Side-chain edits in a minibinder against a bacterial DsbD N-terminal domain-containing protein

A phenylalanine, set in a loop with glutamates on either side, was the most distinctive residue of the site. It belonged to the target, a bacterial thiol:disulfide interchange protein DsbD N-terminal domain-containing protein, which was modelled with a three-helix minibinder of 79 residues. All structures and changes in binding came from prediction, not from measurement.

Target sequence: MGKLLVCSLGCLLWGVSSSVWSQGFSRPDLFENSPTPDLPKLEFQAALVPEITTPGAETELRIQIVIPTGWHIYSIKPADEFGPEPTRLTLLSNHEIVTPLQESPPVRFYDEAFAQELSIHQYGLELRLRIRVALNHPLGYDKIQANLAYQICDNRICAPLQTQILATPIIVQSDS

Starting binder sequence: MSLEERLRAFDEKVDEAIEVLKEYEENPSDKELEEEAEELIDELKEQAKYLKERSLKAPDIVRMVRELHEIYERIKARN

A model of the two together, with the target as the first chain:
């Protein structure tokens, strides 16, 4: 009564049966009663460089974001469909966008909560958007407004999607 | 629908997807199971889009859907 499994060296098969569940499927308890953590707040500073402009001139909106230690936000470049919300900036003022939104270099980071490698920002993020002042823009003092959307996460949880309207002065002068 | 109601609906849909995927694993050439699994995964993806912006459990929610999608694809590849 011996089933001799004749598994010589030639029987080493890579495709021998592995369960499709073998790479894991975790089932966290979505209703676990855990204390709600104190969710972080980001700090923002917006500036137009230069702030003094003329109709048709180019200028640059710069946004500095301070991110609390232990938390991160995501690149402006979208992750795949199984990823977090990207950071987004939408110009609300009626000026021409000259170049695509730019971000300070993100880092590749293995995000334990999402169980995948993602592009993130830690500690700080600078966003830059080049614009051209509208030719028909009224002269004088005004504001540049933009909507910032972001999702801030630690290694376990994410805050709900946050939106923030940012404003910074613009001074439009004649070029004559 | 409240966020808690949406989380419960999602969790129930995950249970349905697990059941169908286990049947599909046993019968990988069954086109009806393949289609049923695909529909459940697509519905989970839509629910996850809503939830990932609103729930503290967003990473868990998105990871579960990704893992179920990967399981579906591995079964499909055996066909």
């Amino acid at each position: 009564m011996g089933k001799l499994l004749v598994c010589s060296l030639g029987c080493l098969l890579w495709g021998v049966s592995s369960s499709v569940w073998s790479q894991g499927f975790s089932r966290p308890d979505l209703f676990e009663n855990s204390p709600t953590p104190d969710l972080p707040k980001l700090e923002f500073q917006a500036a137009l460089v230069p702030e003094i402009t003329t109709p048709g001139a180019e200028t640059e909106l710069r946004i500095q974001i301070v991110i609390p230690t232990g938390w991160h936000i995501y690149s402006i470049k979208p992750a795949d469909e199984f990823g977090p919300e990207p950071t987004r900036l939408t110009l609300l003022s009626n000026h021409e966008i000259v170049t695509p939104l730019q971000e300070s270099p993100p880092v590749r980071f293995y995000d334990e909560a999402f169980a995948q490698e993602l592009s993130i920002h830690q500690y700080g993020l600078e966003l830059r958007l080049r614009i051209r002042v509208a030719l028909n823009h009224p002269l004088g003092y005004d504001k540049i407004q933009a909507n910032l959307a972001y999702q801030i996460c630690d290694n376990r949880i994410c805050a709900p999607l946050q939106t923030q309207i940012l404003a910074t002065p613009i001074i439009v002068q004649s070029d004559s | 629908m409240s966020l808690e109601e949406r989380l419960r609906a999602f969790d129930e849909k995950v249970d349905e997807a697990i059941e169908v995927l286990k049947e599909y694993e046993e019968n990988p050439s069954d086109k009806e199971l393949e289609e049923e699994a695909e529909e459940l995964i697509d519905e989970l993806k839509e629910q996850a889009k809503y939830l990932k912006e609103r729930s503290l459990k967003a990473p868990d929610i998105v990871r579960m859907v990704r893992e179920l999608h990967e399981i579906y694809e591995r079964i499909k590849a055996r066909n």

That phenylalanine, target F82, lay against binder helices 2 and 3. Helices 1 and 3 held the target segment from S18 to F31, and the binder loop before helix 3 ran near target C158.

Round 1. D15S, in helix 1, left predicted binding about level with the starting design. The aspartate had formed a salt bridge with target R27. Serine hydrogen-bonded to the same arginine, and binder I18 gained packing against it, which may have offset the lost charge pair. The edit was not kept.

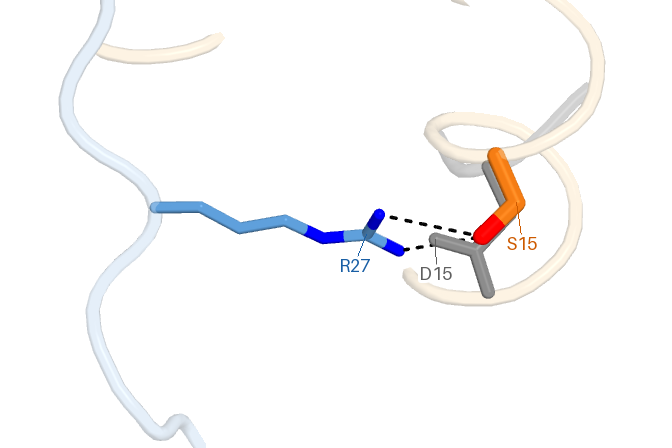
D15S beside target R27, with the old side chain in gray, the new one in orange and the target in blue. Throughout, dashed lines are the polar contacts of just the one model drawn; the discussion ignores those that don't recur across predictions.

Round 2. The loop edit L56Q was computed to be neutral and was set aside. Leucine had rested on target L39, whereas glutamine only grazed target S34, P35, P37, I157 and C158. The hydrophobic contact with L39 therefore seemed to contribute little.

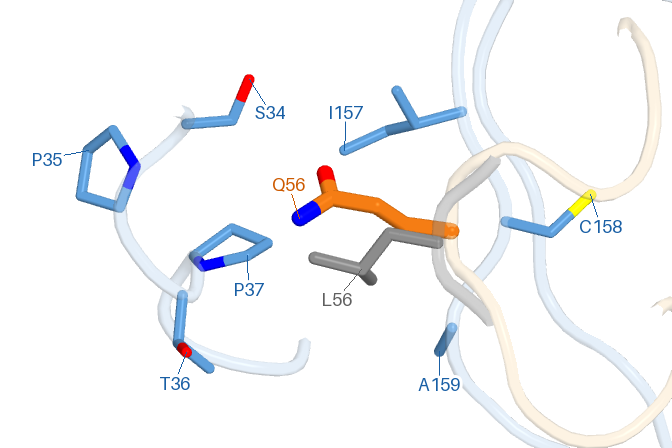
L56Q among target S34 to P37 and I157 to A159.

Round 3. With R8K, in helix 1, the modelled interface neither improved nor deteriorated. Lysine lay against target F31 just as arginine had. Both offer an aliphatic stem and a positive tip to an aromatic ring, which probably made them interchangeable here. R8 was retained.

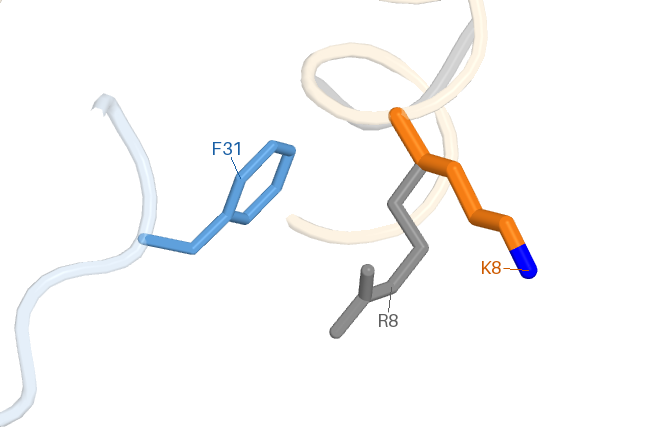
R8K next to target F31.

Round 4. L56F, in the loop, made no appreciable difference to predicted binding. Phenylalanine preserved the contact with target L39 and also reached target T36, A159 and P160. Covering more surface from this position brought no evident benefit, and the starting design remained the best design so far.

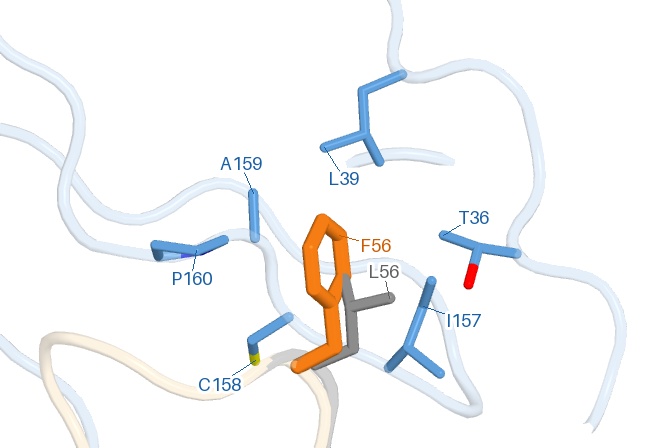
L56F with target T36, L39 and I157 to P160.

Round 5. V65L/H69E, both in helix 3, was predicted to impair binding and was discarded. Both positions still touched target F82, but the new glutamate sat close to the like charge of target E81. Binder R63 also lost its packing on target A115, and binder R66 its hydrogen bond to that residue's backbone. Charge repulsion was a plausible cause, as was displacement of the helix by the larger leucine, and the two could not be separated.

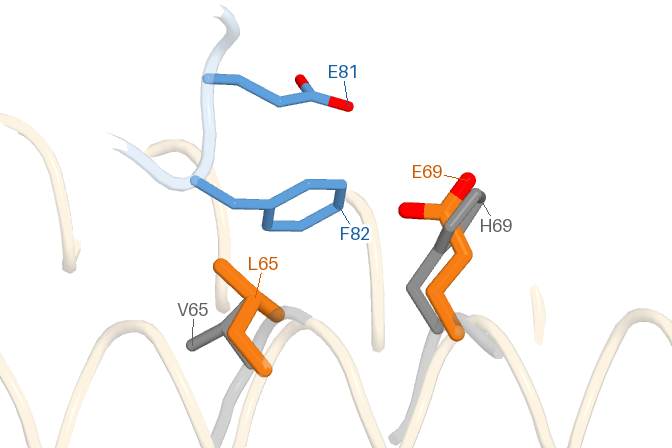
V65L/H69E alongside target E81 and F82.

Round 6. The helix 3 pair L68M/R74K was computed to have little effect and was not adopted. Methionine kept the leucine's contact with target F25 but not with W21. Lysine still packed against target V20 and hydrogen-bonded to Q23, but lacked the arginine's bond to the V20 backbone and its packing on Q23. Binder E25 shifted its packing from target V20 to S19. This end of the interface appeared to tolerate small losses when side-chain character was conserved.

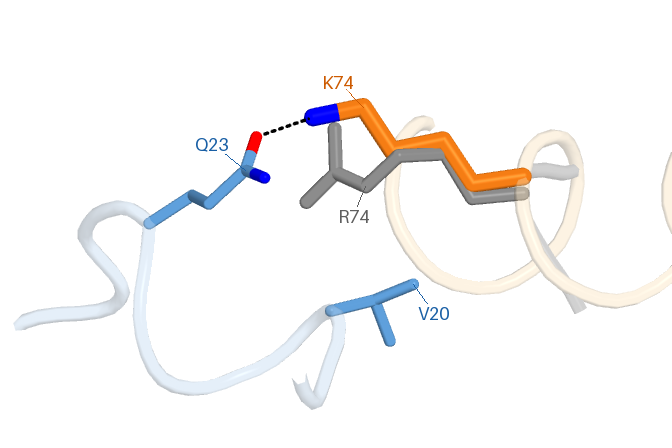
R74K near target V20 and Q23.

Round 7. Predicted binding held steady with the loop edit L56P. The side-chain contact with target L39 gave way to a hydrogen bond between the binder backbone and that of target C158. This exchange gave no net advantage, so the starting design was carried forward again.

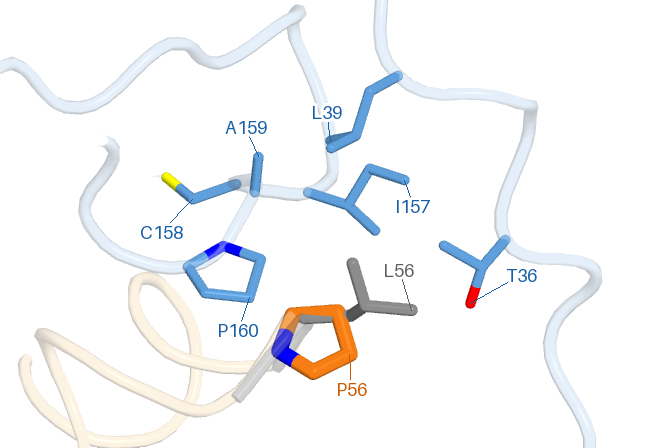
L56P with target T36, L39 and I157 to P160.

Round 8. E53K/L56Q, in helix 2 and the following loop, was predicted to improve binding and became the best design so far. Binder E53 had sat close to the negative charge of target E85. Lysine removed that pairing while keeping the packing on target E85 and L161 and the backbone hydrogen bond with L161. Binder Q56 traded the contact with target L39 for a backbone hydrogen bond with C158. Relief of repulsion was the likeliest explanation, since neither L56Q alone nor the C158 bond made by proline had helped. However, E53K was never tested alone, and the gain may have needed both edits.

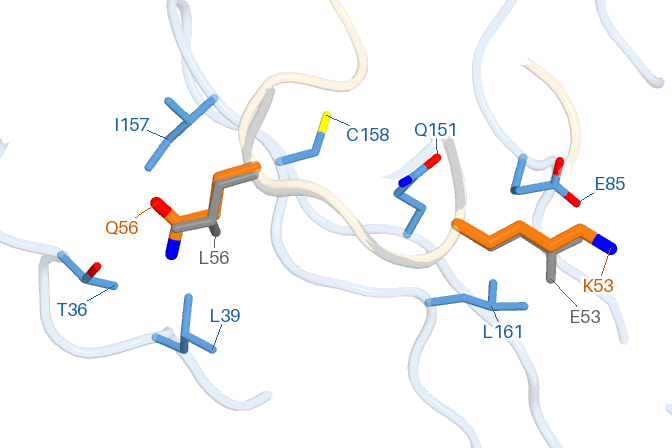
E53K/L56Q amid target L39, E85, Q151, I157, C158 and L161.

Round 9. D15S, now applied to the E53K/L56Q design, was again computed to be neutral. As before, a hydrogen bond replaced the salt bridge to target R27, and binder I18 came into contact with that arginine. The agreement across two backgrounds suggested that position 15 did not require a charge. D15 stayed in place.

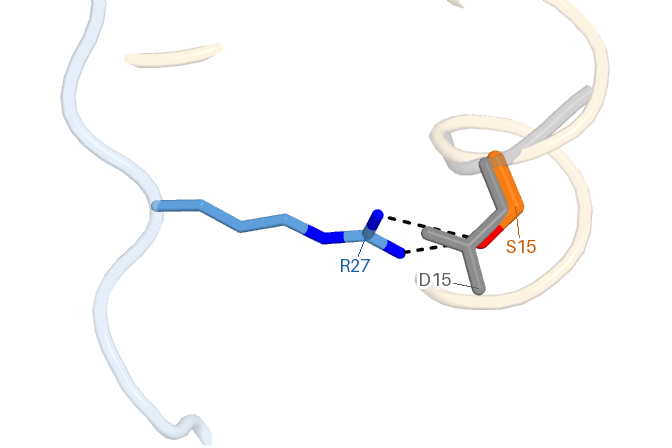
D15S and target R27.

Round 10. On introduction of R63F in helix 3, the modelled interface deteriorated, and the edit was dropped. Arginine had hydrogen-bonded to the backbone of target A113 and lain against A115. Phenylalanine, whose side chain cannot donate such a bond, leaned on target P28 instead. Binder P59 and M64 lost contact with target I157 and R27, respectively, and binder E67 lost its bond to the target S26 backbone. New contacts from binder E25 to target S19 and V20 apparently did not compensate.

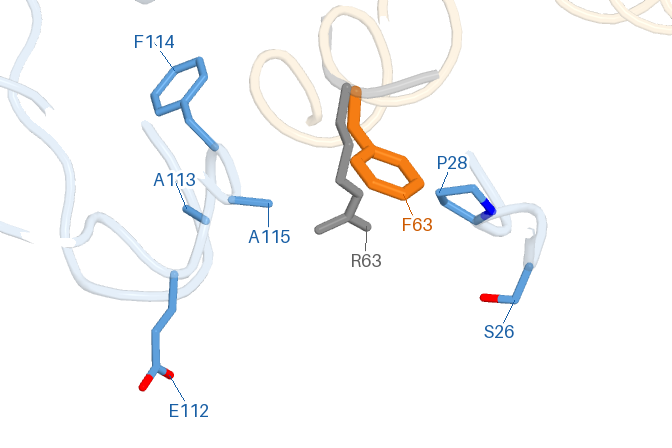
R63F with target S26, P28 and E112 to A115.

Round 11. V62M, in helix 3, was computed to be favorable and was added to the best design so far. Methionine touched the same target rings as valine, F82 and F114, so the list of partners did not itself explain the gain. Its longer, flexible side chain may have fitted them more closely than the short, branched valine. Elsewhere, binder K52 gained packing on target P84, and binder E25 gained hydrogen bonds to target S19 and the V20 backbone, although those bonds had also appeared in round 10.

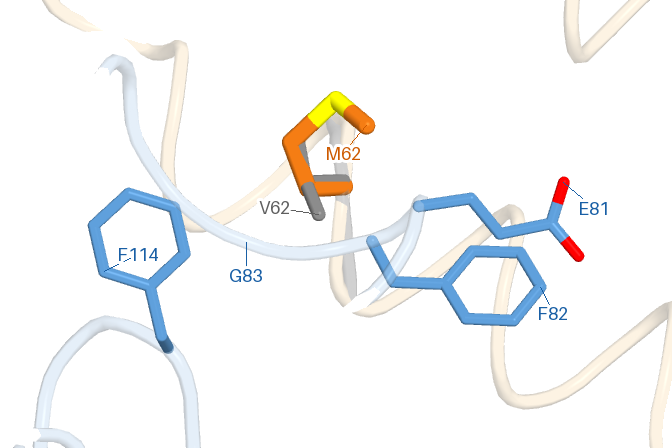
V62M among target E81, F82, G83 and F114.

Round 12. The helix 3 edit R66P was predicted to impair binding severely and was rejected. Proline still touched target F82 but could not reproduce the arginine's hydrogen bonds to the backbone of target F114 and A115. Binder K45 lost its salt bridge and packing with target E81, and binder M64 its contact with target R27, while binder R63 gained one with target F114. Proline also lacks the amide hydrogen that a helix uses, so distortion may have compounded the missing bonds.

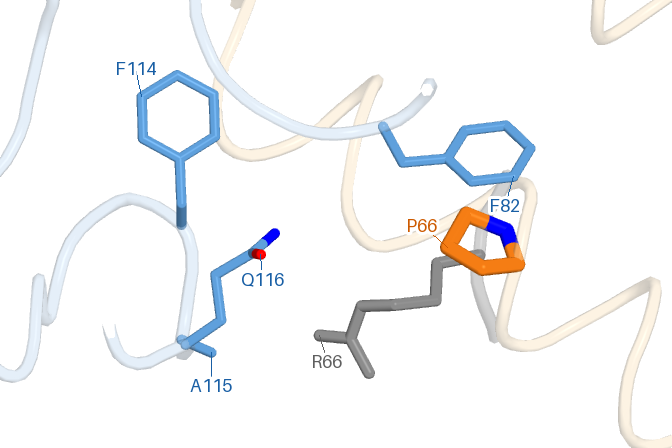
R66P beside target F82, F114, A115 and Q116.

Round 13. R8K/D11E, in helix 1, left the modelled interface about as good as before and was not carried forward. Lysine again maintained the contact with target F31. Glutamate packed against target L30 and F31 but gave up the salt bridge and backbone hydrogen bond that D11 had made with target R27. Binder M64 also parted from R27. Together with the D15S rounds, this suggested that either salt bridge to that arginine could be spared individually.

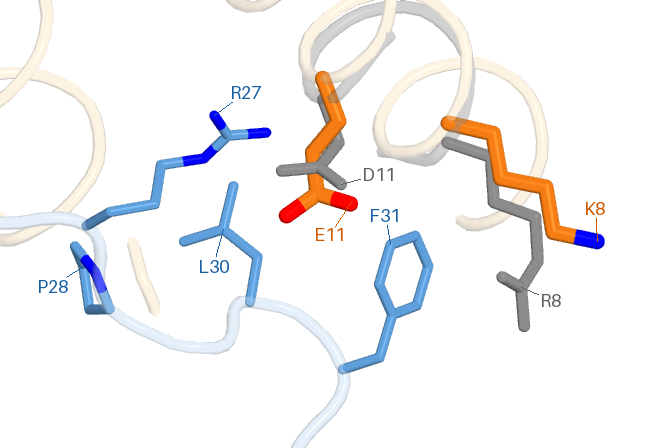
R8K/D11E with target R27, P28, L30 and F31.

Round 14. No clear change in binding was predicted for E4D, near the start of helix 1. Either acidic residue made only glancing contact with target F31, consistent with a peripheral position. Binder I71 lost its packing on target F25 without evident cost. The best design so far kept E4.

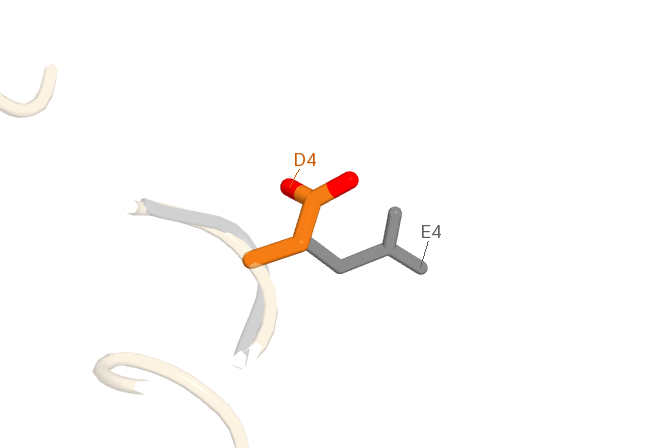
E4D, with no target residue near enough to be drawn.

Round 15. K22E/K52H, in helices 1 and 2, was computed to be strongly unfavorable, and neither edit was kept. Position 22 still lay against target W21. Histidine at 52 packed on and hydrogen-bonded to target E85, and its backbone still bonded to target Q151. Gone were the lysine's salt bridge with E85, its bond to the target G83 backbone and its packing on P84, along with the packing of binder K45 on target E81. These losses pointed toward K52H as a poorer match for the acidic loop, but the charge reversal at 22 could also have contributed.

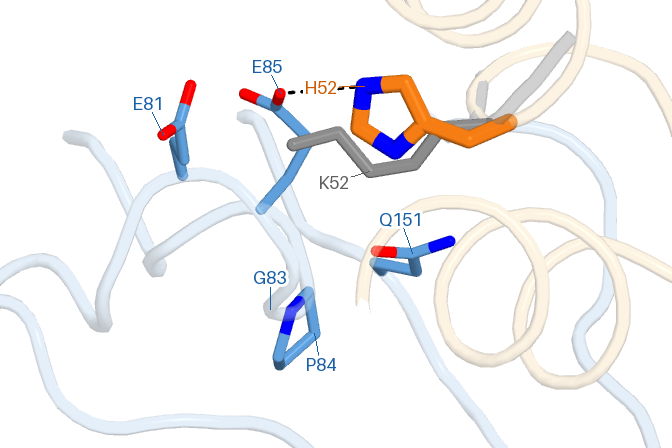
K52H among target E81, G83, P84, E85 and Q151.

Round 16. With K53R/R66F, in helices 2 and 3, the modelled interface deteriorated sharply, and the pair was discarded. Arginine at 53 kept the lysine's contacts and added a salt bridge with target E85, but approached the like charge of target R88. Phenylalanine at 66 touched target F82 yet made no hydrogen bonds to the F114 and A115 backbone. The same loss had occurred in round 12, which implicated those bonds, although repulsion at 53 could not be excluded.

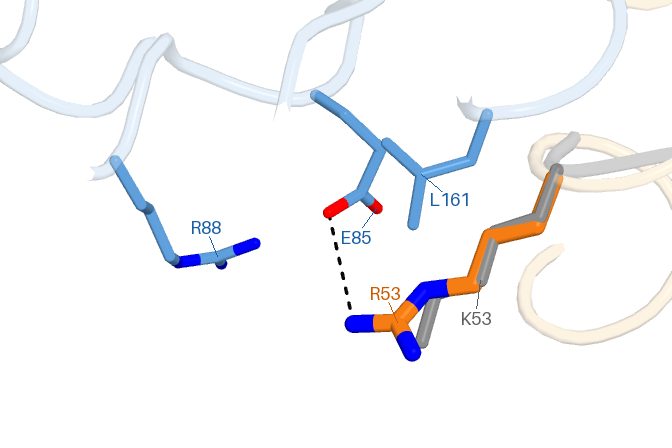
K53R near target E85, R88 and L161.

The best design overall was that of round 11, carrying E53K/L56Q/V62M. It was predicted to bind far better than the starting design, and its interface was modelled with confidence.

Final binder sequence: MSLEERLRAFDEKVDEAIEVLKEYEENPSDKELEEEAEELIDELKEQAKYLKKRSQKAPDIMRMVRELHEIYERIKARN

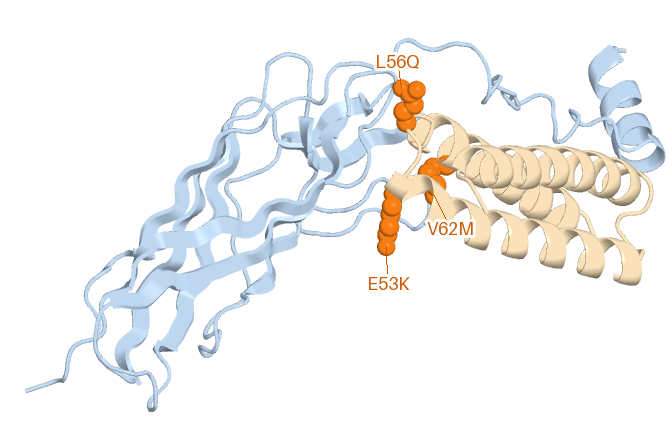
The whole final complex, with the target in pale blue, the binder in pale orange and the side chains changed by E53K/L56Q/V62M as orange spheres.

Taken together, the predictions favored a binder that complemented the target's acidic E81 to E85 loop and the nearby A113 to A115 backbone. On helix 2, this meant lysines at 45, 52 and 53 facing the glutamates, although 45 was never varied and the others changed only in paired edits. On helix 3, it meant methionine at 62 against target F82 and F114, with arginines at 63 and 66 donating hydrogen bonds to the target backbone. Hydrophobic binder residues such as I18, M64 and I71 covered the target's V20 to L30 stretch but went untested. Binder positions 4, 8, 11, 15, 56, 68 and 74 tolerated the replacements tried. The predictions argued against phenylalanine at 63 and proline at 66. Less certainly, because the evidence came from paired edits, they also disfavored phenylalanine at 66, histidine at 52 and acidic side chains beside target E81 or E85.